The starting design is a 73-residue minibinder with three helices, set against C.ClaIP from Bacillales. Its second helix supplies most of the contacts, with the first and third helices on either side.

Target sequence: MIIRSMKNDNDVILTQEIKRIEFQKAFGKNIKRLRQQQELTQDRLGYLAELDRSYIGGIERGERNVCLSNIKRIADALKVSVNDLFNFKEATTYEELCTND

Starting design: DDYYKRKFNELTEEVFTKYEEYKESADGEDREDIYRFYRVIIRILKLAYRALQQGNYEKVEKLFKLIEDILED

Backbone model:
């Protein structure tokens, strides 16, 4: 059964936004893990990356759409590769908020 | 049921409290990311409210769980 025509545009857009937020949260959790493994505070990581402590906190909470240059700054500050920042699994299986059928 | 209404109110207050807290610590373009993040959560809350008015408590619980997972530090 074809399901695209059963969704309204608002539900599809919201589902896509939730998926992006869950990705951002998974990314932020991995940065938090790497930071804590090095016993760094958010303030110290911010200092090393030349980013605000509040910006680091927002990244770790999944609130930020982090630009590529800041991703590189964080990788350098943590002394890991950019690939290491993305070494996480998206642990959440998305559930449709409104039916697809 | 009063349980789901109370939980809805509690989640709504938590969302707005966190929004105000993190908005205060951001500036300029950084605030736009925060606005978009919490706007999505508000839309989920609106769906939860509609489900609550319809008595669809299974859907309410799923939507509450989603909000709680998104807000988890």
């Amino acid at each position: 059964m074809i399901i695209r025509s059963m969704k309204n545009d608002n539900d599809v857009i919201l589902t896509q936004e939730i998926k992006r937020i869950e990705f951002q949260k998974a990314f932020g959790k991995n940065i938090k893990r790497l930071r804590q493994q090095q016993e760094l505070t958010q303030d110290r990581l911010g200092y090393l990356a030349e980013l605000d402590r509040s910006y680091i906190g927002g990244i770790e909470r999944g609130e930020r759409n982090v630009c590529l240059s800041n991703i590189k700054r964080i990788a350098d500050a943590l002394k890991v590769s950019v690939n290491d920042l993305f070494n996480f699994k998206e642990a959440t299986t998305y559930e449709e908020l409104c039916t697809n059928d | 049921d009063d349980y789901y209404k109370r939980k809805f109110n509690e989640l709504t207050e938590e969302v707005f409290t966190k929004y105000e807290e993190y908005k205060e610590s951001a500036d300029g373009e950084d605030r736009e990311d925060i606005y978009r993040f919490y706007r999505v959560i508000i839309r989920i809350l609106k769906l939860a409210y509609r489900a609550l008015q319809q008595g669809n408590y299974e859907k309410v619980e799923k939507l509450f769980k989603l909000i709680e997972d998104i807000l988890e530090d």

The binder's F37, V40, I44, L66 and I70 cover a target helix around I18 and I21. The binder's Y22, Y38, D30, D33 and I34 meet the target's polar stretch from R61 to N65. All structures and effects on binding here are computed rather than measured.

The first step combines F37Y, R43K and I44V, and is predicted to leave binding about the same. The new tyrosine keeps the phenylalanine's place against target I21, G62 and E63. The lysine trades a hydrogen bond to the backbone of target N10 for a salt bridge with E17, while the shorter valine meets target L14 instead of I18. These conservative substitutions appear tolerated together, but the parent sequence stays.

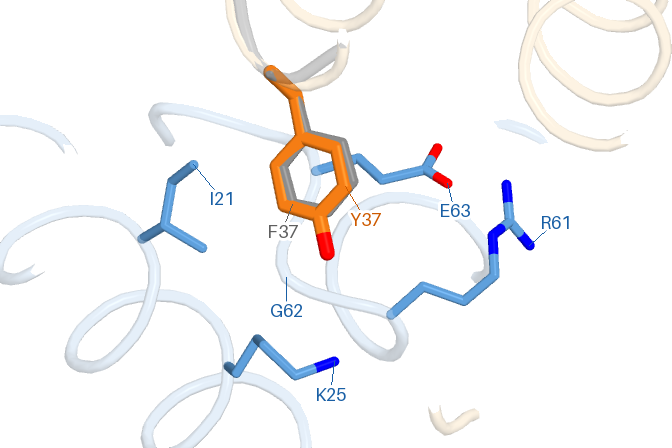
F37Y beside target I21, G62 and E63, with the old side chain gray, the new one orange and target residues blue. Each close-up shows one of several predicted models, with close polar atoms joined by dashes; the text follows the consensus of the predictions, so the two can differ.

Checked in silico, Y38N with K62P looks like a large downgrade. The variant cannot be placed reliably on the target. In the parent, Y38 hydrogen-bonds to target E63, which the much shorter asparagine may not reach. K62 only grazes target E95, but proline there could disrupt the third helix. Either could be responsible, and both are dropped.

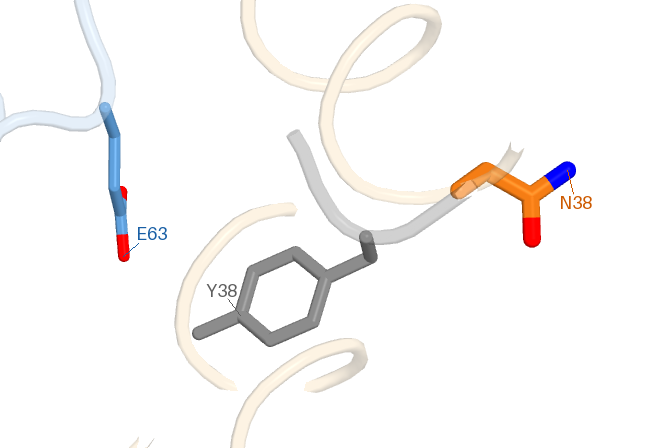
Y38N near target E63, with the variant laid onto the earlier design's pose.

Versus the parent sequence, the S25N and L63I variant is probably an equally good binder, as modelled. Position 25, in the first helix, gives up a backbone hydrogen bond to target S54 for a glancing contact. Isoleucine rests on target L97 just as leucine does, suggesting that either shape serves. Neither is kept.

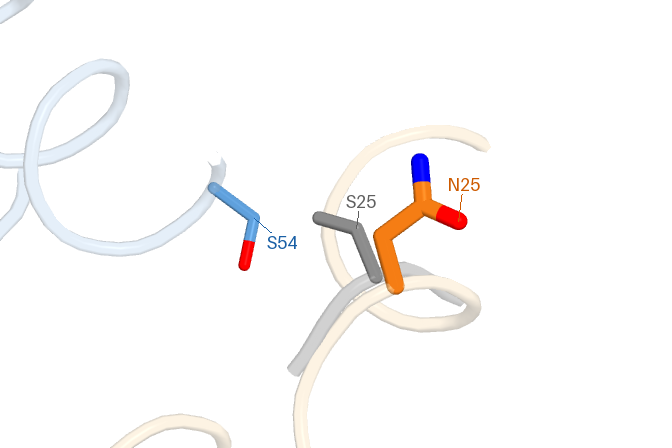
S25N beside target S54.

The S25E and A51K form is predicted to grip the target much more tightly. Glutamate lies against target S54 and forms salt bridges with R53 and R61, a charge pairing that serine and asparagine cannot offer. K51, in the second helix, just reaches target T99 and D101, and binder E29 gains bonds to target S54 and R64. The glutamate is the likelier cause, though it is not tested alone. This variant becomes the parent sequence.

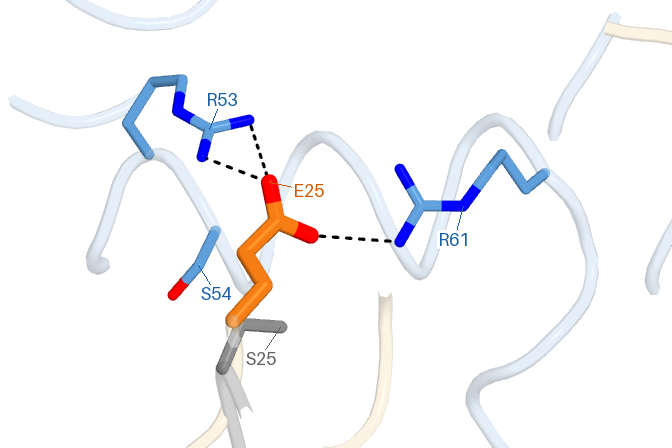
S25E with target R53, S54 and R61.

Y38M with R43M weakens predicted binding sharply. M43 still lies against target L14, but M38 gives up the tyrosine's hydrogen bond and packing with target E63. Binder Y22 bonds to E63 instead, while losing contact with target R61. Both replacements of Y38 accompany large losses, which suggests that its reach and hydroxyl matter. The parent is retained.

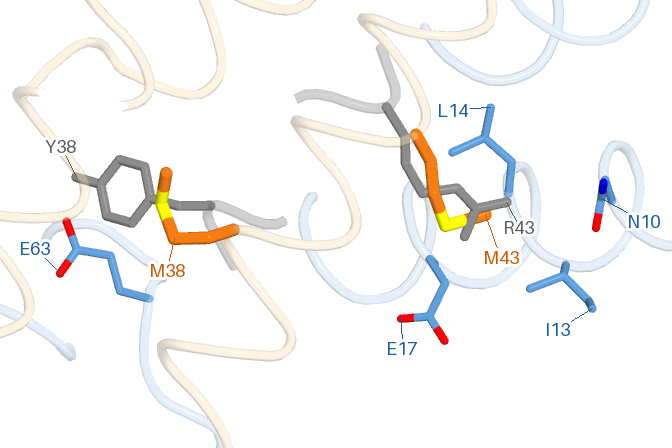
R43M and Y38M with target N10, L14, E17 and E63.

A computed check of A26D, L71R and E72Q points to a downgrade. The binder's positions 26 and 71 lose their light contacts with target R64 and K25, respectively. Q72 keeps its hydrogen bond to target K25, which is made through the backbone. Arginine in and glutamate out make the binder's tail more positive, possibly a poor match for the target lysines nearby. All three are set aside.

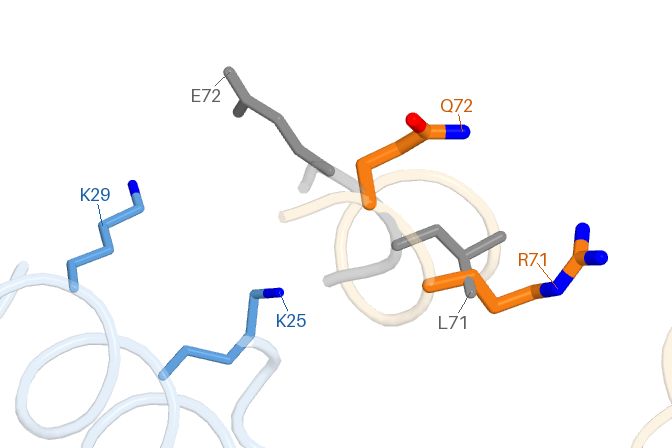
E72Q and L71R near target K25 and K29.

Against the parent sequence, the V40T and I70L variant is predicted to be the stronger binder. Threonine, close to valine in size, keeps target E17 and I21 and adds I18. Leucine preserves both the contact with target I21 and the backbone hydrogen bond to K25, while binder L66 gains target E22 and T93. The pair may seat the binder more snugly along this helix, and both are carried forward.

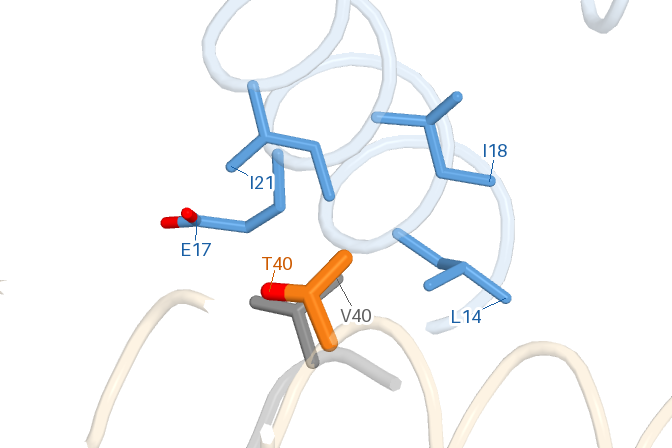
V40T among target L14, E17, I18 and I21.

The R36M and K62Y form is expected to hold the target less tightly. Methionine removes a positive charge near target R20, and tyrosine adds target Y94 to the existing contact with L97. Both look favorable locally, so these contacts do not explain the result. Elsewhere, binder K59 loses a salt bridge with target D101 and binder L66 leaves target T93, which may offset them. The parent stands.

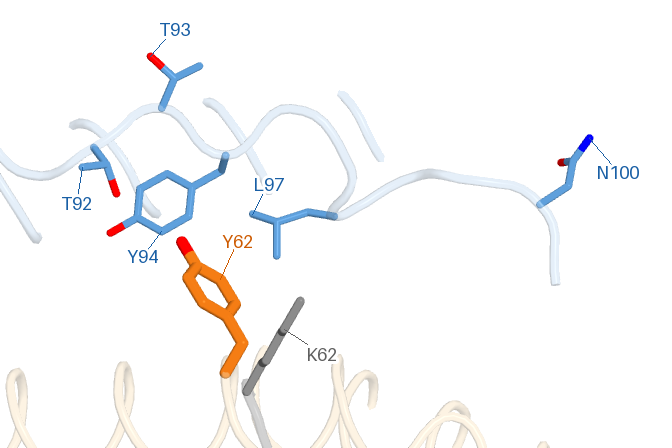
K62Y near target T93, Y94 and L97.

R43S with L66R greatly weakens modelled binding. No dependable pose emerges, so only the old contacts offer clues. Binder R43 lies against target L14, which a small serine would cover poorly. Binder L66 sits against target E22 and T93, where a long, charged arginine may be hard to accommodate. Neither is adopted.

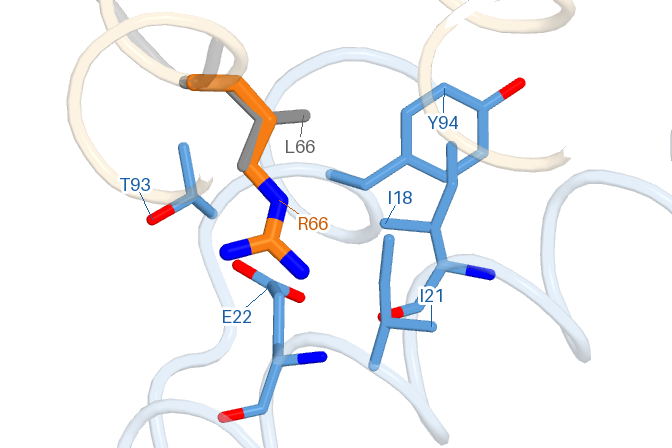
L66R near target I18, I21, E22 and T93, with the variant laid onto the earlier design's pose.

Checked computationally, T12S, I42L and K46D together look like an upgrade. None of these positions, in the first and second helices, touches the target consistently before or after. Binder D33 even loses its hydrogen bond to the backbone of target N65. The contacts leave the gain unexplained, though altered helix packing or overall charge could contribute. All three enter the parent sequence.

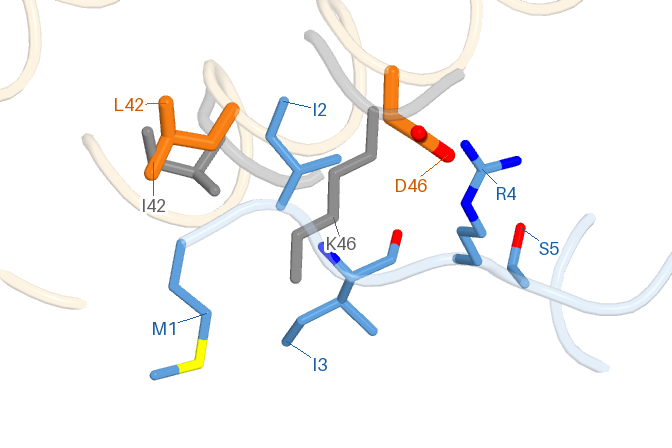
K46D and I42L with target residues M1 to S5.

Compared with this parent, the I34V and K62R variant is predicted to bind about equally well. Valine keeps the isoleucine's contact with target R64, so a slightly smaller hydrophobic group seems sufficient. Arginine reaches target L97, which the lysine no longer holds steadily, without an evident net benefit. The parent is unchanged.

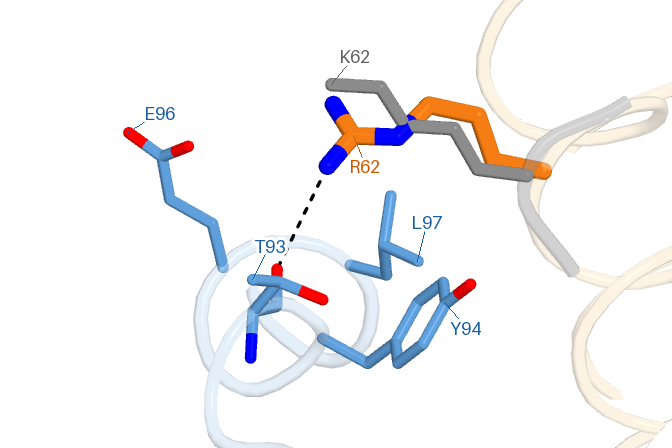
K62R near target T93, Y94, E96 and L97.

The I34R and D73I form has a far looser predicted grip. Where isoleucine or valine lies against target R64, arginine brings one positive charge up to another, and repulsion is a plausible cost. At the binder's C-terminus, I73 also loses the aspartate's backbone hydrogen bond to target K32. Both are discarded.

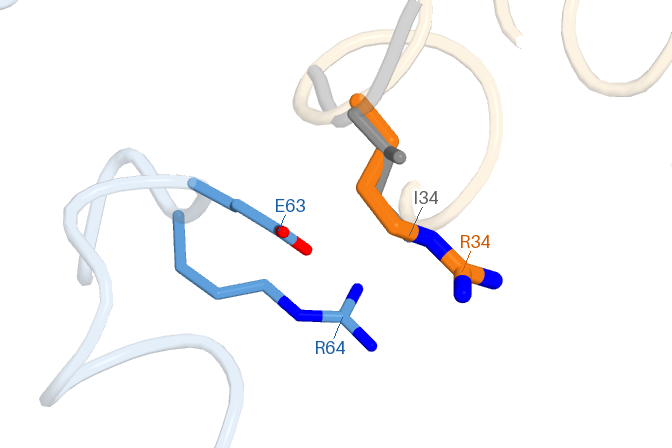
I34R beside target E63 and R64.

R39S with L71R is predicted to weaken binding severely. Binder position 39 stays clear of the target, and position 71 only brushes target K25 either way, so direct contacts explain little. However, the salt bridges from binder D30 to target R64 and binder R43 to target E17 disappear. L71R again accompanies a loss, though never in isolation. The parent remains.

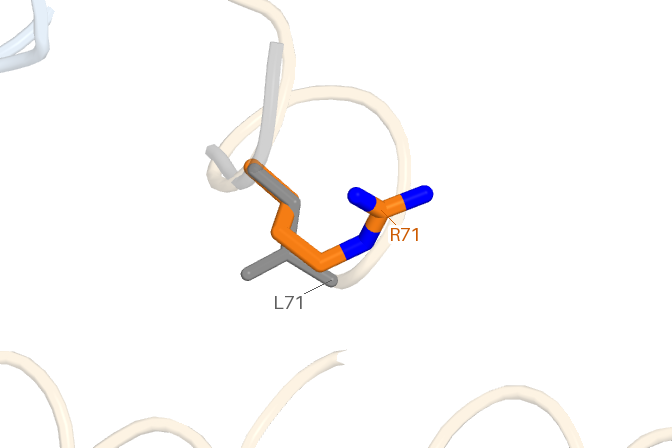
L71R, with no target residue close enough to be drawn.

In silico, Y22M with D69Y looks like a downgrade. In the first helix, methionine keeps target E63 but loses the ring's contact with R61. In the third, tyrosine lies along target K25 and K29 but forfeits the aspartate's salt bridge to K29. The same D30 and R43 bridges from the binder vanish too. The added packing apparently fails to compensate, and neither substitution is kept.

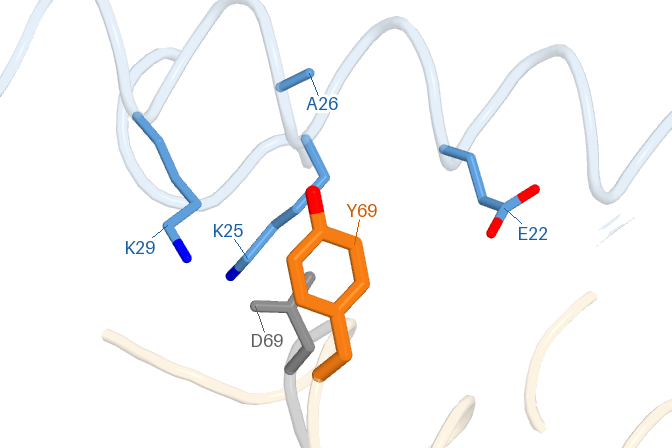
D69Y near target E22, K25, A26 and K29.

Versus the parent sequence, the E25L, I41V and R43V variant is predicted to be much the weaker binder. Leucine loses target S54 and the salt bridge to R61, and binder Y22 comes away from target R61 and E63. V43 touches target M6 and L14 but cannot pair with E17, while position 41 still only skims target I21. Stripping charges from both sites probably accounts for the loss, and the parent holds.

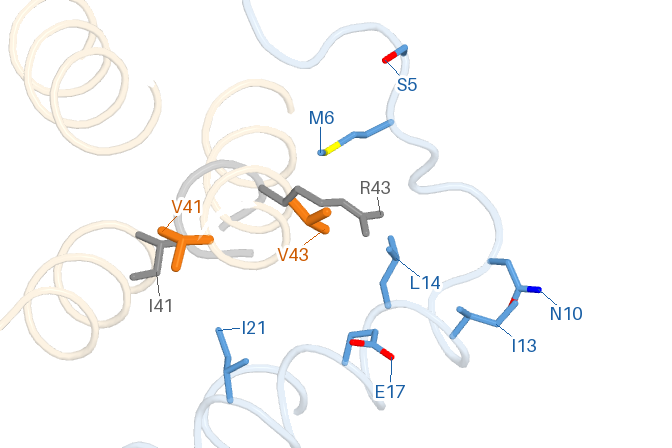
R43V and I41V with target M6, L14, E17 and I21.

The Y35R, L42F and Q54K form is computed to grip less tightly. All three lie in the second helix, and only K54 reaches the target, lightly, at D101. Farther off, binder D69 loses its salt bridge with target K29, and binder L70 shifts from target K25 toward E22. The effect may be indirect, and none is retained.

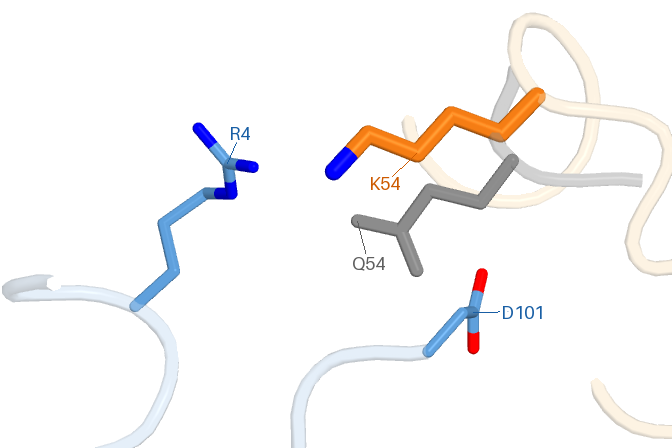
Q54K near target R4 and D101.

L42F with D46E weakens predicted binding. Neither binder position contacts the target steadily, and binder E72 even gains a salt bridge with target K29, so the interface offers no clear explanation. Both variants carrying F42 fall behind, hinting that the bulky ring disturbs the binder's own packing. The pair is left out.

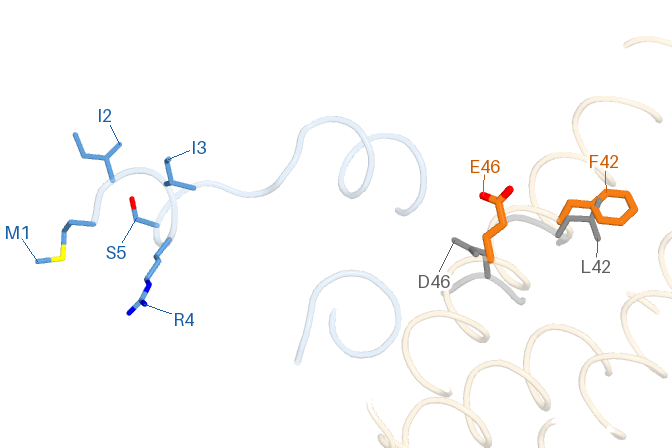
D46E and L42F with target residues M1 to S5.

The best design overall carries T12S, S25E, V40T, I42L, K46D, A51K and I70L. It is predicted to bind far better than the starting design, with a confidently modelled interface.

Final design: DDYYKRKFNELSEEVFTKYEEYKEEADGEDREDIYRFYRTILRILDLAYRKLQQGNYEKVEKLFKLIEDLLED

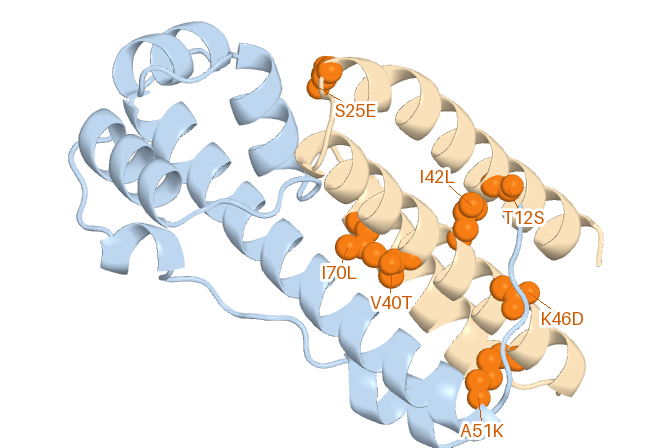
The final complex, with the target pale blue, the binder pale orange and side chains that differ from the start as orange spheres.

For this target, the predictions favor a largely hydrophobic center flanked by complementary charges. Binder F37, T40, I44 and L70 cover target I18 and I21, with L66 against target E22 and L63 against target L97. Conservative changes are tolerated at several of these positions. Tyrosines at binder positions 22 and 38 suit the target's R61 to E63 stretch, and isoleucine or valine at 34 suits target R64.

Around that center, the predictions favor acidic side chains at binder positions 25, 30 and 69, facing target R61, R64 and K29. Long basic ones suit position 43, opposite target E17, and position 51, opposite target D101. They disfavor variants that replace Y38, strip the charge from 25, 43 or 69, put arginine at 34, 66 or 71, or introduce proline at 62 or phenylalanine at 42. Because every substitution is tested in company, these preferences remain inferences.